# Changes to a minibinder designed against a DUF3081 family protein

The target is a DUF3081 family protein from Ferrimonas.

Target sequence: MKNRLDVRMALRICDKTTRYGEKAGESYHLHGVTVEPLVDGYSVAVQDAQSKLLLQFHNRYQLDSEDEQAMTQFLQRLEWIDQHY

Starting binder sequence: RRRIRIYNGEDNPAIDILFIIMRLKFHIIDKIRDLEERGGEDNRWLIIIARIIIPLLRLLARLILERLEEEEEEEEEEEEEE

Predicted complex (target, then binder):
Amino acid sequence: MKNRLDVRMALRICDKTTRYGEKAGESYHLHGVTVEPLVDGYSVAVQDAQSKLLLQFHNRYQLDSEDEQAMTQFLQRLEWIDQHY
Amino acid sequence: RRRIRIYNGEDNPAIDILFIIMRLKFHIIDKIRDLEERGGEDNRWLIIIARIIIPLLRLLARLILERLEEEEEEEEEEEEEE
């Protein structure tokens, strides 16, 4: 069983927020998830209330959550969006 | 208890291309918004072109993602990664 985030899924989530989400300022919002391209041109932040996923160039990411439950809930929310939108 | 997870995968040109496409889509959408706020006839052609390009980039990204999913399935038959 993998506990690792699938970068391809994360990229699909970013695309889905631009298609189906609501844009507010520099961010897109879909089903409790906010996606924001950062000004550095290379990073995209994907986050909910308790977790922040920083997608980076060269197949890298950083996921920072308030606790383990928050991380699990965030990943489940991303999987749900990927499956239903 | 705060959890931080850092991932550094192997360089994969297909993933890098997907990331570039994603960044380009964000940039184009942002430009459309700016052009619509300004108005003017000169901007209409750019908006029309951009609105055609976005779906094409999405299709391209989808095709690349499907190829990467096939490659991932082959790799998952191996050992776990850190």

All structures and binding outcomes described here are computational predictions, not laboratory measurements.

## Glu78Val

Glu78Val leaves predicted binding unchanged relative to the starting design. Position 78, near the end of the binder's second helix, makes no lasting contact with the target as either residue. Binder Leu65 and Leu68 lose some contacts and Phe26 gains one, with no evident net effect.

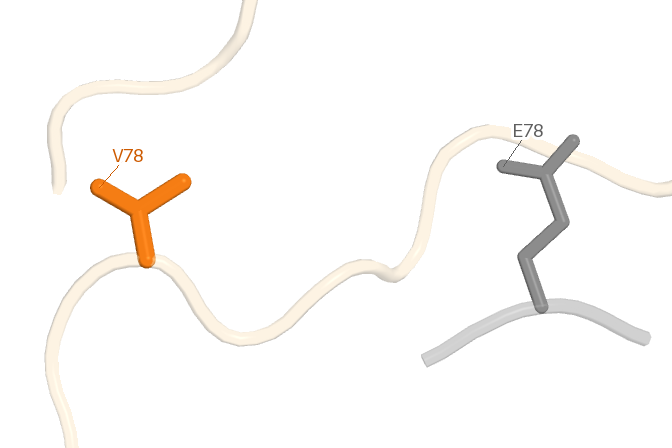
Glu78Val with the old binder overlaid on the new pose, the old side chain gray and the new one orange; target residues, blue in close-ups, are too distant to appear. Only one of the repeated predictions is pictured each time, with dashes for its possible hydrogen bonds; only those that persist from model to model count as bonds in the text.

## Glu74Asp

Predicted binding is also unchanged by Glu74Asp. The change shortens an acidic side chain in the second helix, and neither form engages the target consistently.

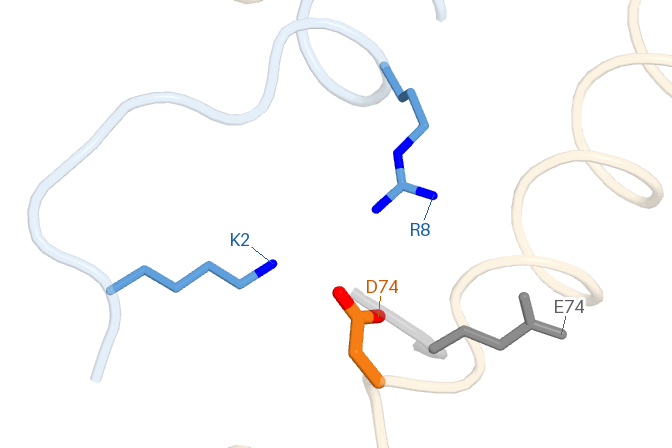
Glu74Asp near target Lys2 and Arg8, with the old binder overlaid on the new pose.

## Arg3Ile

The Arg3Ile mutant is predicted to bind about as well as the starting design. Arg3, in the binder's strand, forms a backbone hydrogen bond with target Ser65, lies against target Asp67 and Glu68, and makes a salt bridge to the latter. Isoleucine trades the salt bridge for contact with target Met71 and keeps the rest, suggesting that the charge is dispensable.

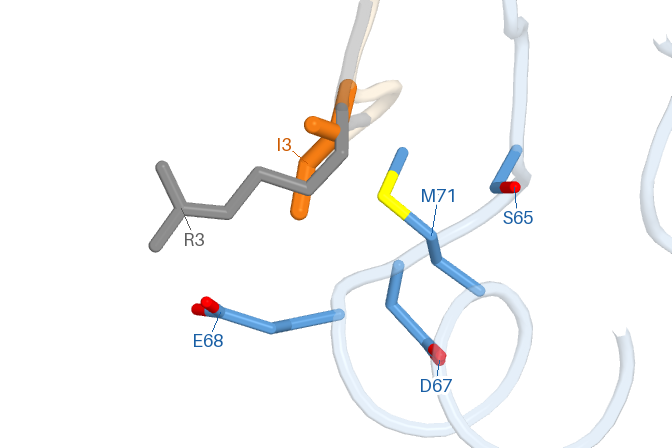
Arg3Ile with target Ser65, Asp67, Glu68 and Met71.

## Phe26Tyr + Arg58His + Glu72Asp

The predicted effect of Phe26Tyr + Arg58His + Glu72Asp is neutral. In the first helix, tyrosine occupies the same pocket as Phe26, formed by target Thr18, Tyr28, Val35, Pro37 and Val44, so the extra hydroxyl appears to fit. In the second helix, His58 replaces the salt bridge to target Asp15 with a hydrogen bond and loses the hydrogen bonds to target Thr18, but also removes a positive charge beside target Arg19. The shorter Asp72 gives up the salt bridge to target Arg8.

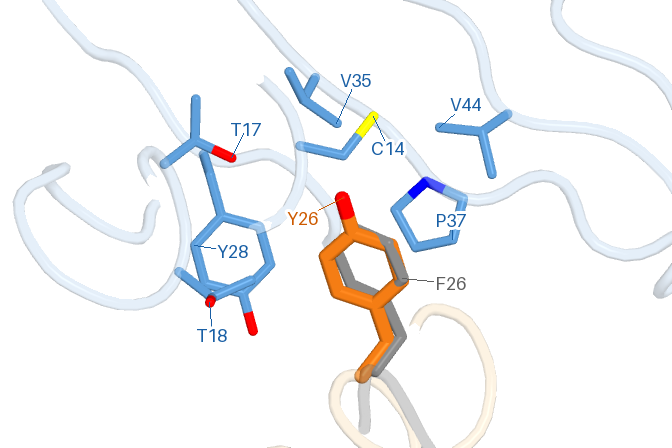
Phe26Tyr among target Cys14, Thr18, Tyr28, Val35, Pro37 and Val44.

## Glu80Val

With Glu80Val, predicted binding stays the same. Both side chains lie at the far end of the second helix, without stable target contacts. The salt bridge between binder Glu69 and target Arg12 disappears at no apparent cost.

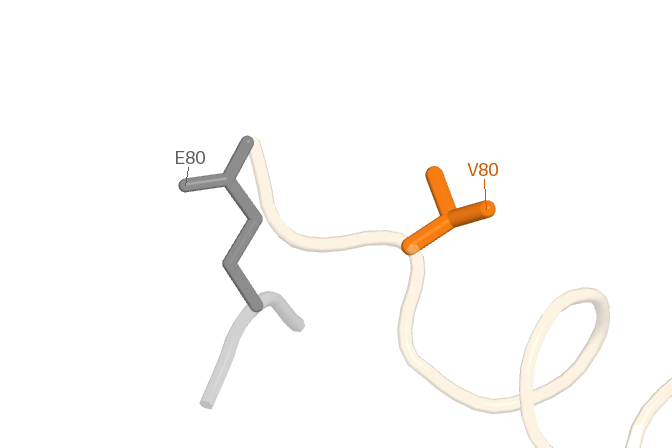
Glu80Val with the old binder overlaid on the new pose and no target residue near enough to draw.

## Arg1His + Leu68Tyr + Glu81Asp

Arg1His + Leu68Tyr + Glu81Asp is expected to be neither a stronger nor a weaker binder. Residue 1 only grazes target Glu66, Asp67 and Glu68 in either form, and residue 81 stays clear of the interface. In the second helix, Tyr68 rests against target Arg8 as leucine does, although its backbone no longer hydrogen-bonds to that residue.

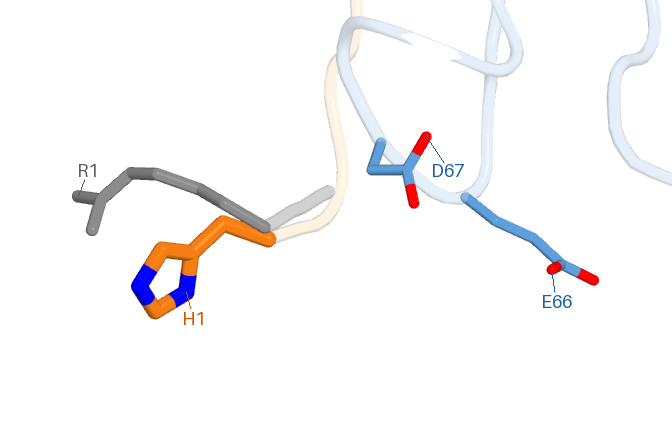
Arg1His beside target Glu66 and Asp67.

## Tyr7Trp

Tyr7Trp makes no appreciable difference to predicted binding. Tryptophan preserves this strand position's backbone hydrogen bond with target Tyr61 and its contacts with target Arg4, Val7, Asn59 and Tyr61. The site seems to have room for the larger ring, which finds no new partner.

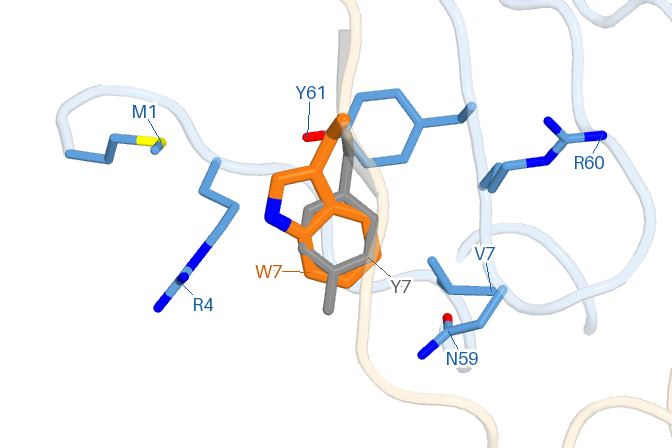
Tyr7Trp with target Arg4, Val7, Asn59 and Tyr61.

## Glu10Asp + Arg58Gln + Glu69Asp

For Glu10Asp + Arg58Gln + Glu69Asp, predicted binding is unchanged. Loop residue 10 still hydrogen-bonds to target Asn59 through its backbone. Gln58 largely withdraws from target Asp15, Thr18 and Arg19, while Asp69 adds a salt bridge to target Arg8 alongside the existing one to target Arg12. As with histidine at 58, the loss of arginine's favorable contacts may be offset by relief of its repulsion with target Arg19.

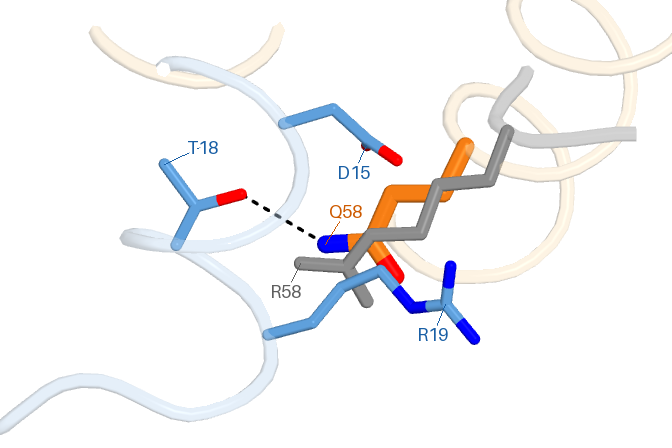
Arg58Gln beside target Asp15, Thr18 and Arg19.

## Arg3Phe + Ile6Gln + Ile29Met

The mutant Arg3Phe + Ile6Gln + Ile29Met is predicted to bind much like the starting design. Phe3 loses the salt bridge to target Glu68 but retains the backbone hydrogen bond with target Ser65. Gln6 lies against target Gln62, as isoleucine does. In the first helix, the longer Met29 reaches target Tyr28 as well as Thr18, without a net predicted benefit.

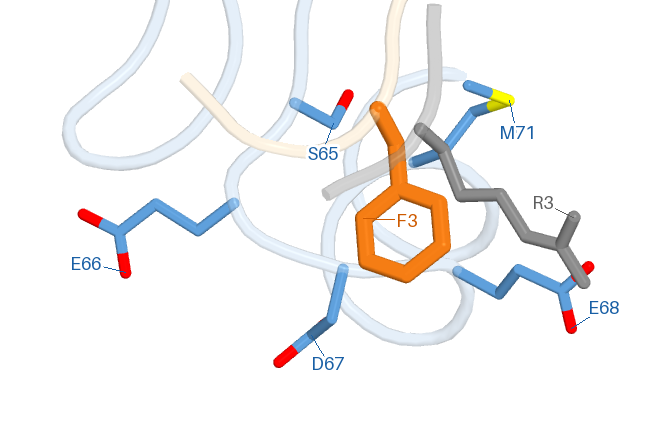
Arg3Phe with target Ser65, Asp67, Glu68 and Met71.

## Arg3Asp + Gly9Ser + Lys25His

Arg3Asp + Gly9Ser + Lys25His is predicted to bind worse and is not kept. The mutant cannot be placed reliably on the target, so any explanation rests on the old contacts. Asp3 would put a negative charge beside target Asp67 and Glu68, a problem that isoleucine and phenylalanine avoid. Gly9 forms a backbone hydrogen bond with target Asn59 just beyond the strand, where serine might restrict the loop's geometry. His25, mostly uncharged, would probably lose the salt bridge from Lys25 to target Asp15. Any of these could contribute.

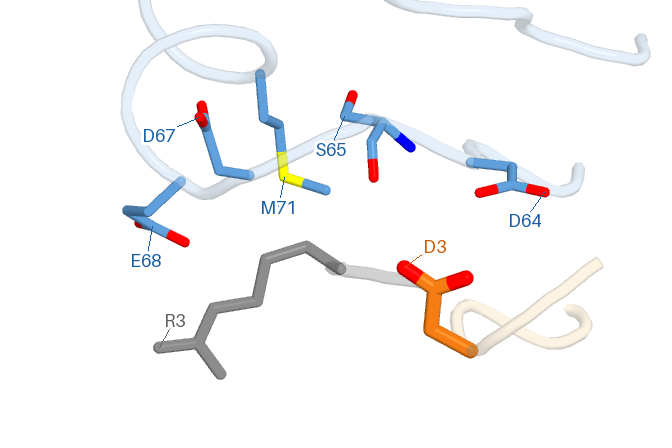
Arg3Asp near target Asp64, Ser65, Asp67 and Glu68, with the mutant overlaid on the earlier design's pose.

## Ile6Thr + Met22Gln + Glu69Asp

Predicted binding is improved by Ile6Thr + Met22Gln + Glu69Asp, which becomes the best design so far. In the first helix, Met22 contacts target Leu11, Cys14 and Val44. Glutamine instead lies against target Cys14 and Asp15 and hydrogen-bonds to the backbone of Asp15, while binder Phe19 gains contact with target Ser43 and Val44. Thr6 loosens the contact with target Gln62, and Asp69 forms its salt bridge with target Arg8 rather than Arg12.

The new hydrogen bond is a plausible source of the gain, especially as Glu69Asp also appears in an earlier neutral mutant, but none of the changes is tested alone.

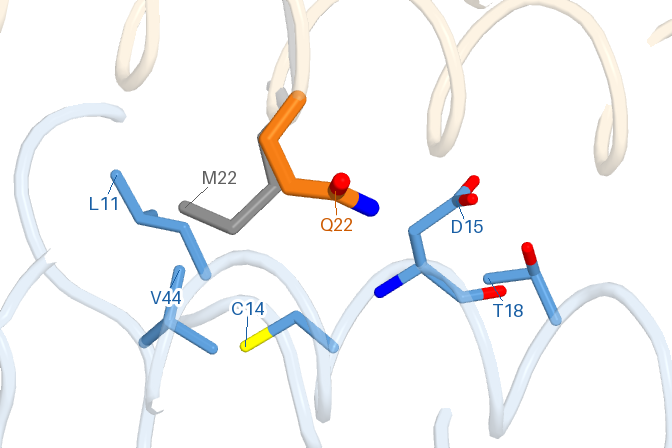
Met22Gln with target Leu11, Cys14, Asp15 and Val44.

## Ile15Ala + Ile20Leu + Glu72Lys

The predicted effect of Ile15Ala + Ile20Leu + Glu72Lys is negative, and the changes are discarded. In the first helix, the small Ala15 loses isoleucine's contact with target Asn59, and binder Tyr7 also parts from that residue. Leu20 still meets target Phe57. Lys72 gains a salt bridge to target Asp6 but turns an attraction to target Arg8 into a meeting of positive charges.

Because an earlier mutant tolerates losing that attraction with Asp72, the repulsion or the lost packing around target Asn59 seems a likelier cause than the missing salt bridge alone.

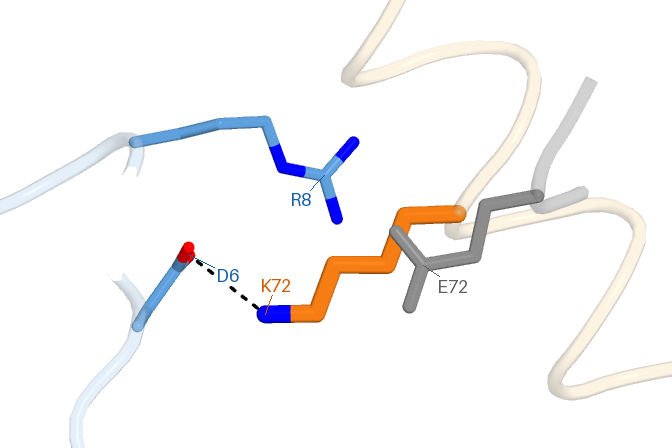
Glu72Lys with target Asp6 and Arg8.

## Asn8Arg + Asp11Ile + Arg33His

Asn8Arg + Asp11Ile + Arg33His is expected to be a stronger binder and takes over as the best design so far. Loop residue Asp11 only brushes target His58, whereas isoleucine settles against it, and binder Asp16 now contacts that histidine too. A nonpolar side chain may cover the ring better than a carboxylate, which prefers water. His33, in the first helix, keeps arginine's contact with target Lys23 while carrying less positive charge. Binder Arg8 lies against target Arg60, as asparagine does, but brings like charges together.

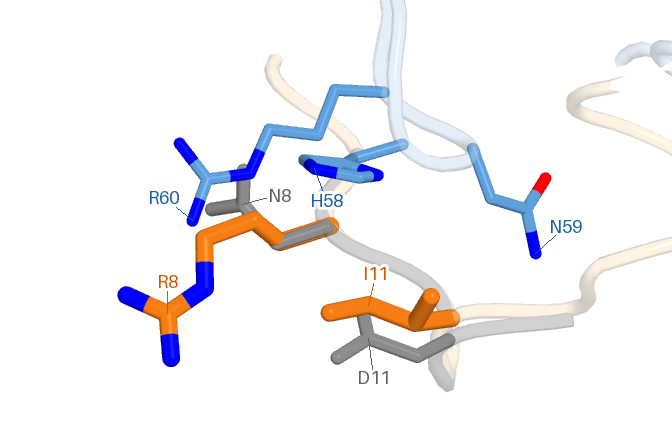
Asn8Arg and Asp11Ile with target His58, Asn59 and Arg60.

## Arg8Asn

Reverting position 8 with Arg8Asn leaves predicted binding unchanged, and the best design so far retains arginine. Asparagine keeps the contact with target Arg60 and removes the charge repulsion. Since this makes no difference, the preceding gain probably comes from binder Ile11, His33 or both.

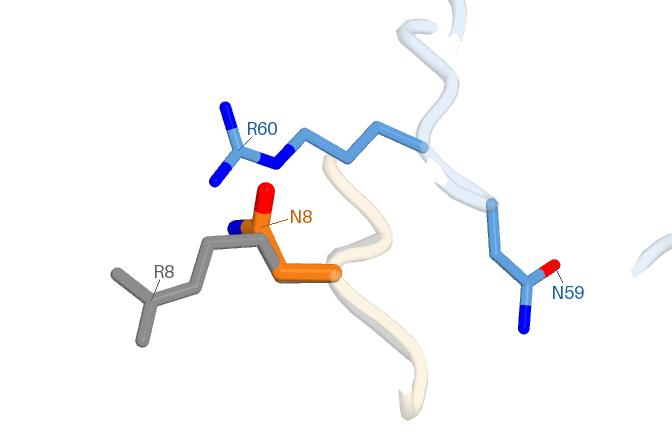
Arg8Asn beside target Asn59 and Arg60.

## Arg3Ile + Glu74Asp + Glu78Val

Together, Arg3Ile + Glu74Asp + Glu78Val have a neutral predicted effect, as each does separately in the starting design. Ile3 keeps the backbone hydrogen bond with target Ser65 and contacts target Asp67 and Met71, but no longer Glu68. Binder positions 74 and 78 remain outside the interface.

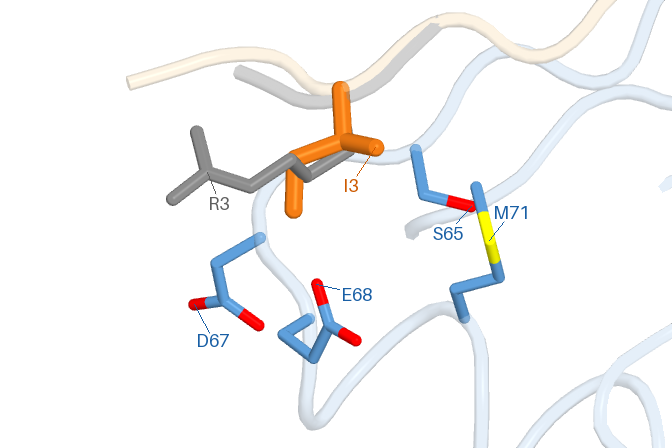
Arg3Ile with target Ser65, Asp67, Glu68 and Met71.

## Arg3Ile

Introduced alone into the best design so far, Arg3Ile does not alter predicted binding. The salt bridge to target Glu68 again gives way to contact with target Met71, and the two appear to be of similar value. A backbone hydrogen bond from binder Leu68 to target Arg8 also appears.

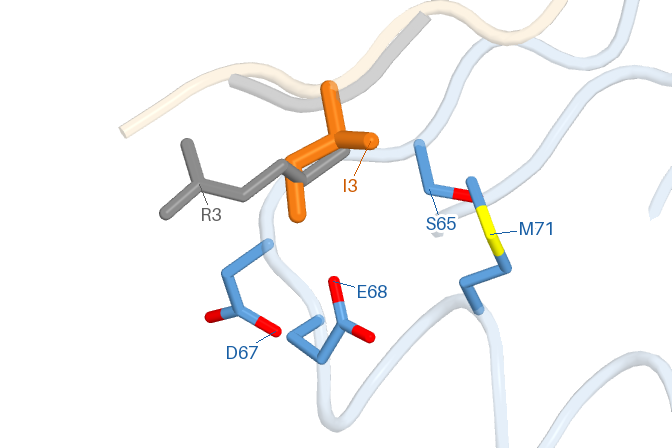
Arg3Ile beside target Ser65, Asp67, Glu68 and Met71.

## Arg2Pro + Arg3Ile + Glu10Pro

Predicted binding is unchanged for Arg2Pro + Arg3Ile + Glu10Pro. Pro2 loses the salt bridge to target Asp64 and only skims target Ser65 and Glu66, while Ile3 behaves as it does alone. Pro10 retains the backbone hydrogen bond to target Asn59, presumably through its carbonyl, since proline has no amide hydrogen. Neither N-terminal salt bridge seems essential.

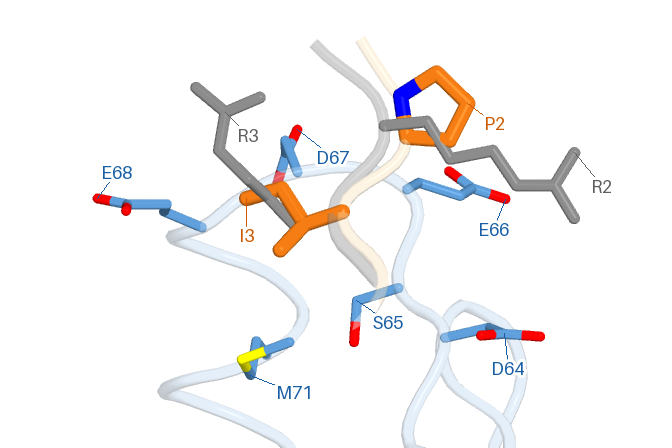
Arg2Pro and Arg3Ile with target Asp64, Ser65, Glu66, Asp67, Glu68 and Met71.

## Arg5Ile

Arg5Ile is predicted to bind better and is carried forward. Arg5, in the middle of the strand, hydrogen-bonds to the backbone of target Asn3, pairs its own backbone with target Leu63 and contacts target Met71. Isoleucine loses the bond to Asn3, keeps the other interactions and adds contact with target Arg4. Binder Tyr7 shifts from target Arg4 to Asn3, and binder Arg3 comes near the like charge of target Arg4.

This single change isolates the gain. Isoleucine favors strand geometry, and its hydrophobic side chain probably suits the surface around target Leu63 and Met71 better than a charged one.

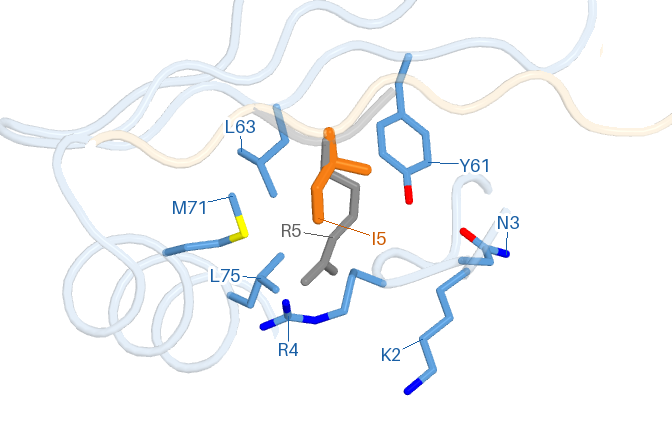
Arg5Ile among target Asn3, Arg4, Tyr61, Leu63, Met71 and Leu75.

## The final design

The best design overall carries Arg5Ile + Ile6Thr + Asn8Arg + Asp11Ile + Met22Gln + Arg33His + Glu69Asp. It is predicted to bind far better than the starting design, and its interface is modelled with confidence.

Final binder sequence: RRRIITYRGEINPAIDILFIIQRLKFHIIDKIHDLEERGGEDNRWLIIIARIIIPLLRLLARLILERLDEEEEEEEEEEEEE

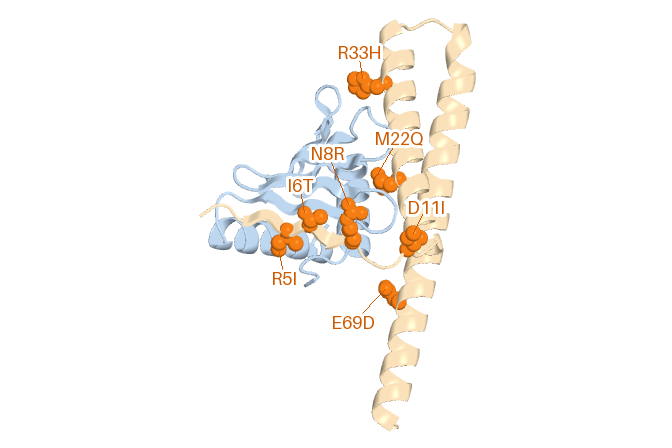
The final complex, with the target pale blue, the binder pale orange and side chains that differ from the starting design shown as orange spheres.

## What the target wants from a binder

The predictions favor a strand and adjoining loop whose backbone pairs with target Asn59, Tyr61, Leu63 and Ser65. The clearest side-chain preference is for hydrophobic isoleucine over arginine at binder position 5, beside target Met71. Position 7 accepts tyrosine or tryptophan, and position 3 accepts arginine, isoleucine or phenylalanine.

The binder's first helix supplies the main hydrophobic contacts. Phe19 meets target Tyr42, Leu55, Gln56 and Phe57, and an aromatic ring at 26 fills the pocket around target Tyr28, Val35, Pro37 and Val44. Binder Asp16 and Arg23 hydrogen-bond to the target's backbone, though they, like Phe19, are never varied. The favored combinations include a hydrogen-bonding glutamine at 22 beside target Asp15, a nonpolar residue at 11 against target His58, and histidine at 33 beside target Lys23. In the second helix, acidic residues at 69 and 72 complement target Arg8, whereas position 58 is tolerant and changes in the tail have no predicted effect.

The features to avoid are inferred from combined changes, so each remains tentative. They are a negative charge at binder position 3, a positive charge at 72, replacement of Gly9 or Lys25, and truncation of Ile15.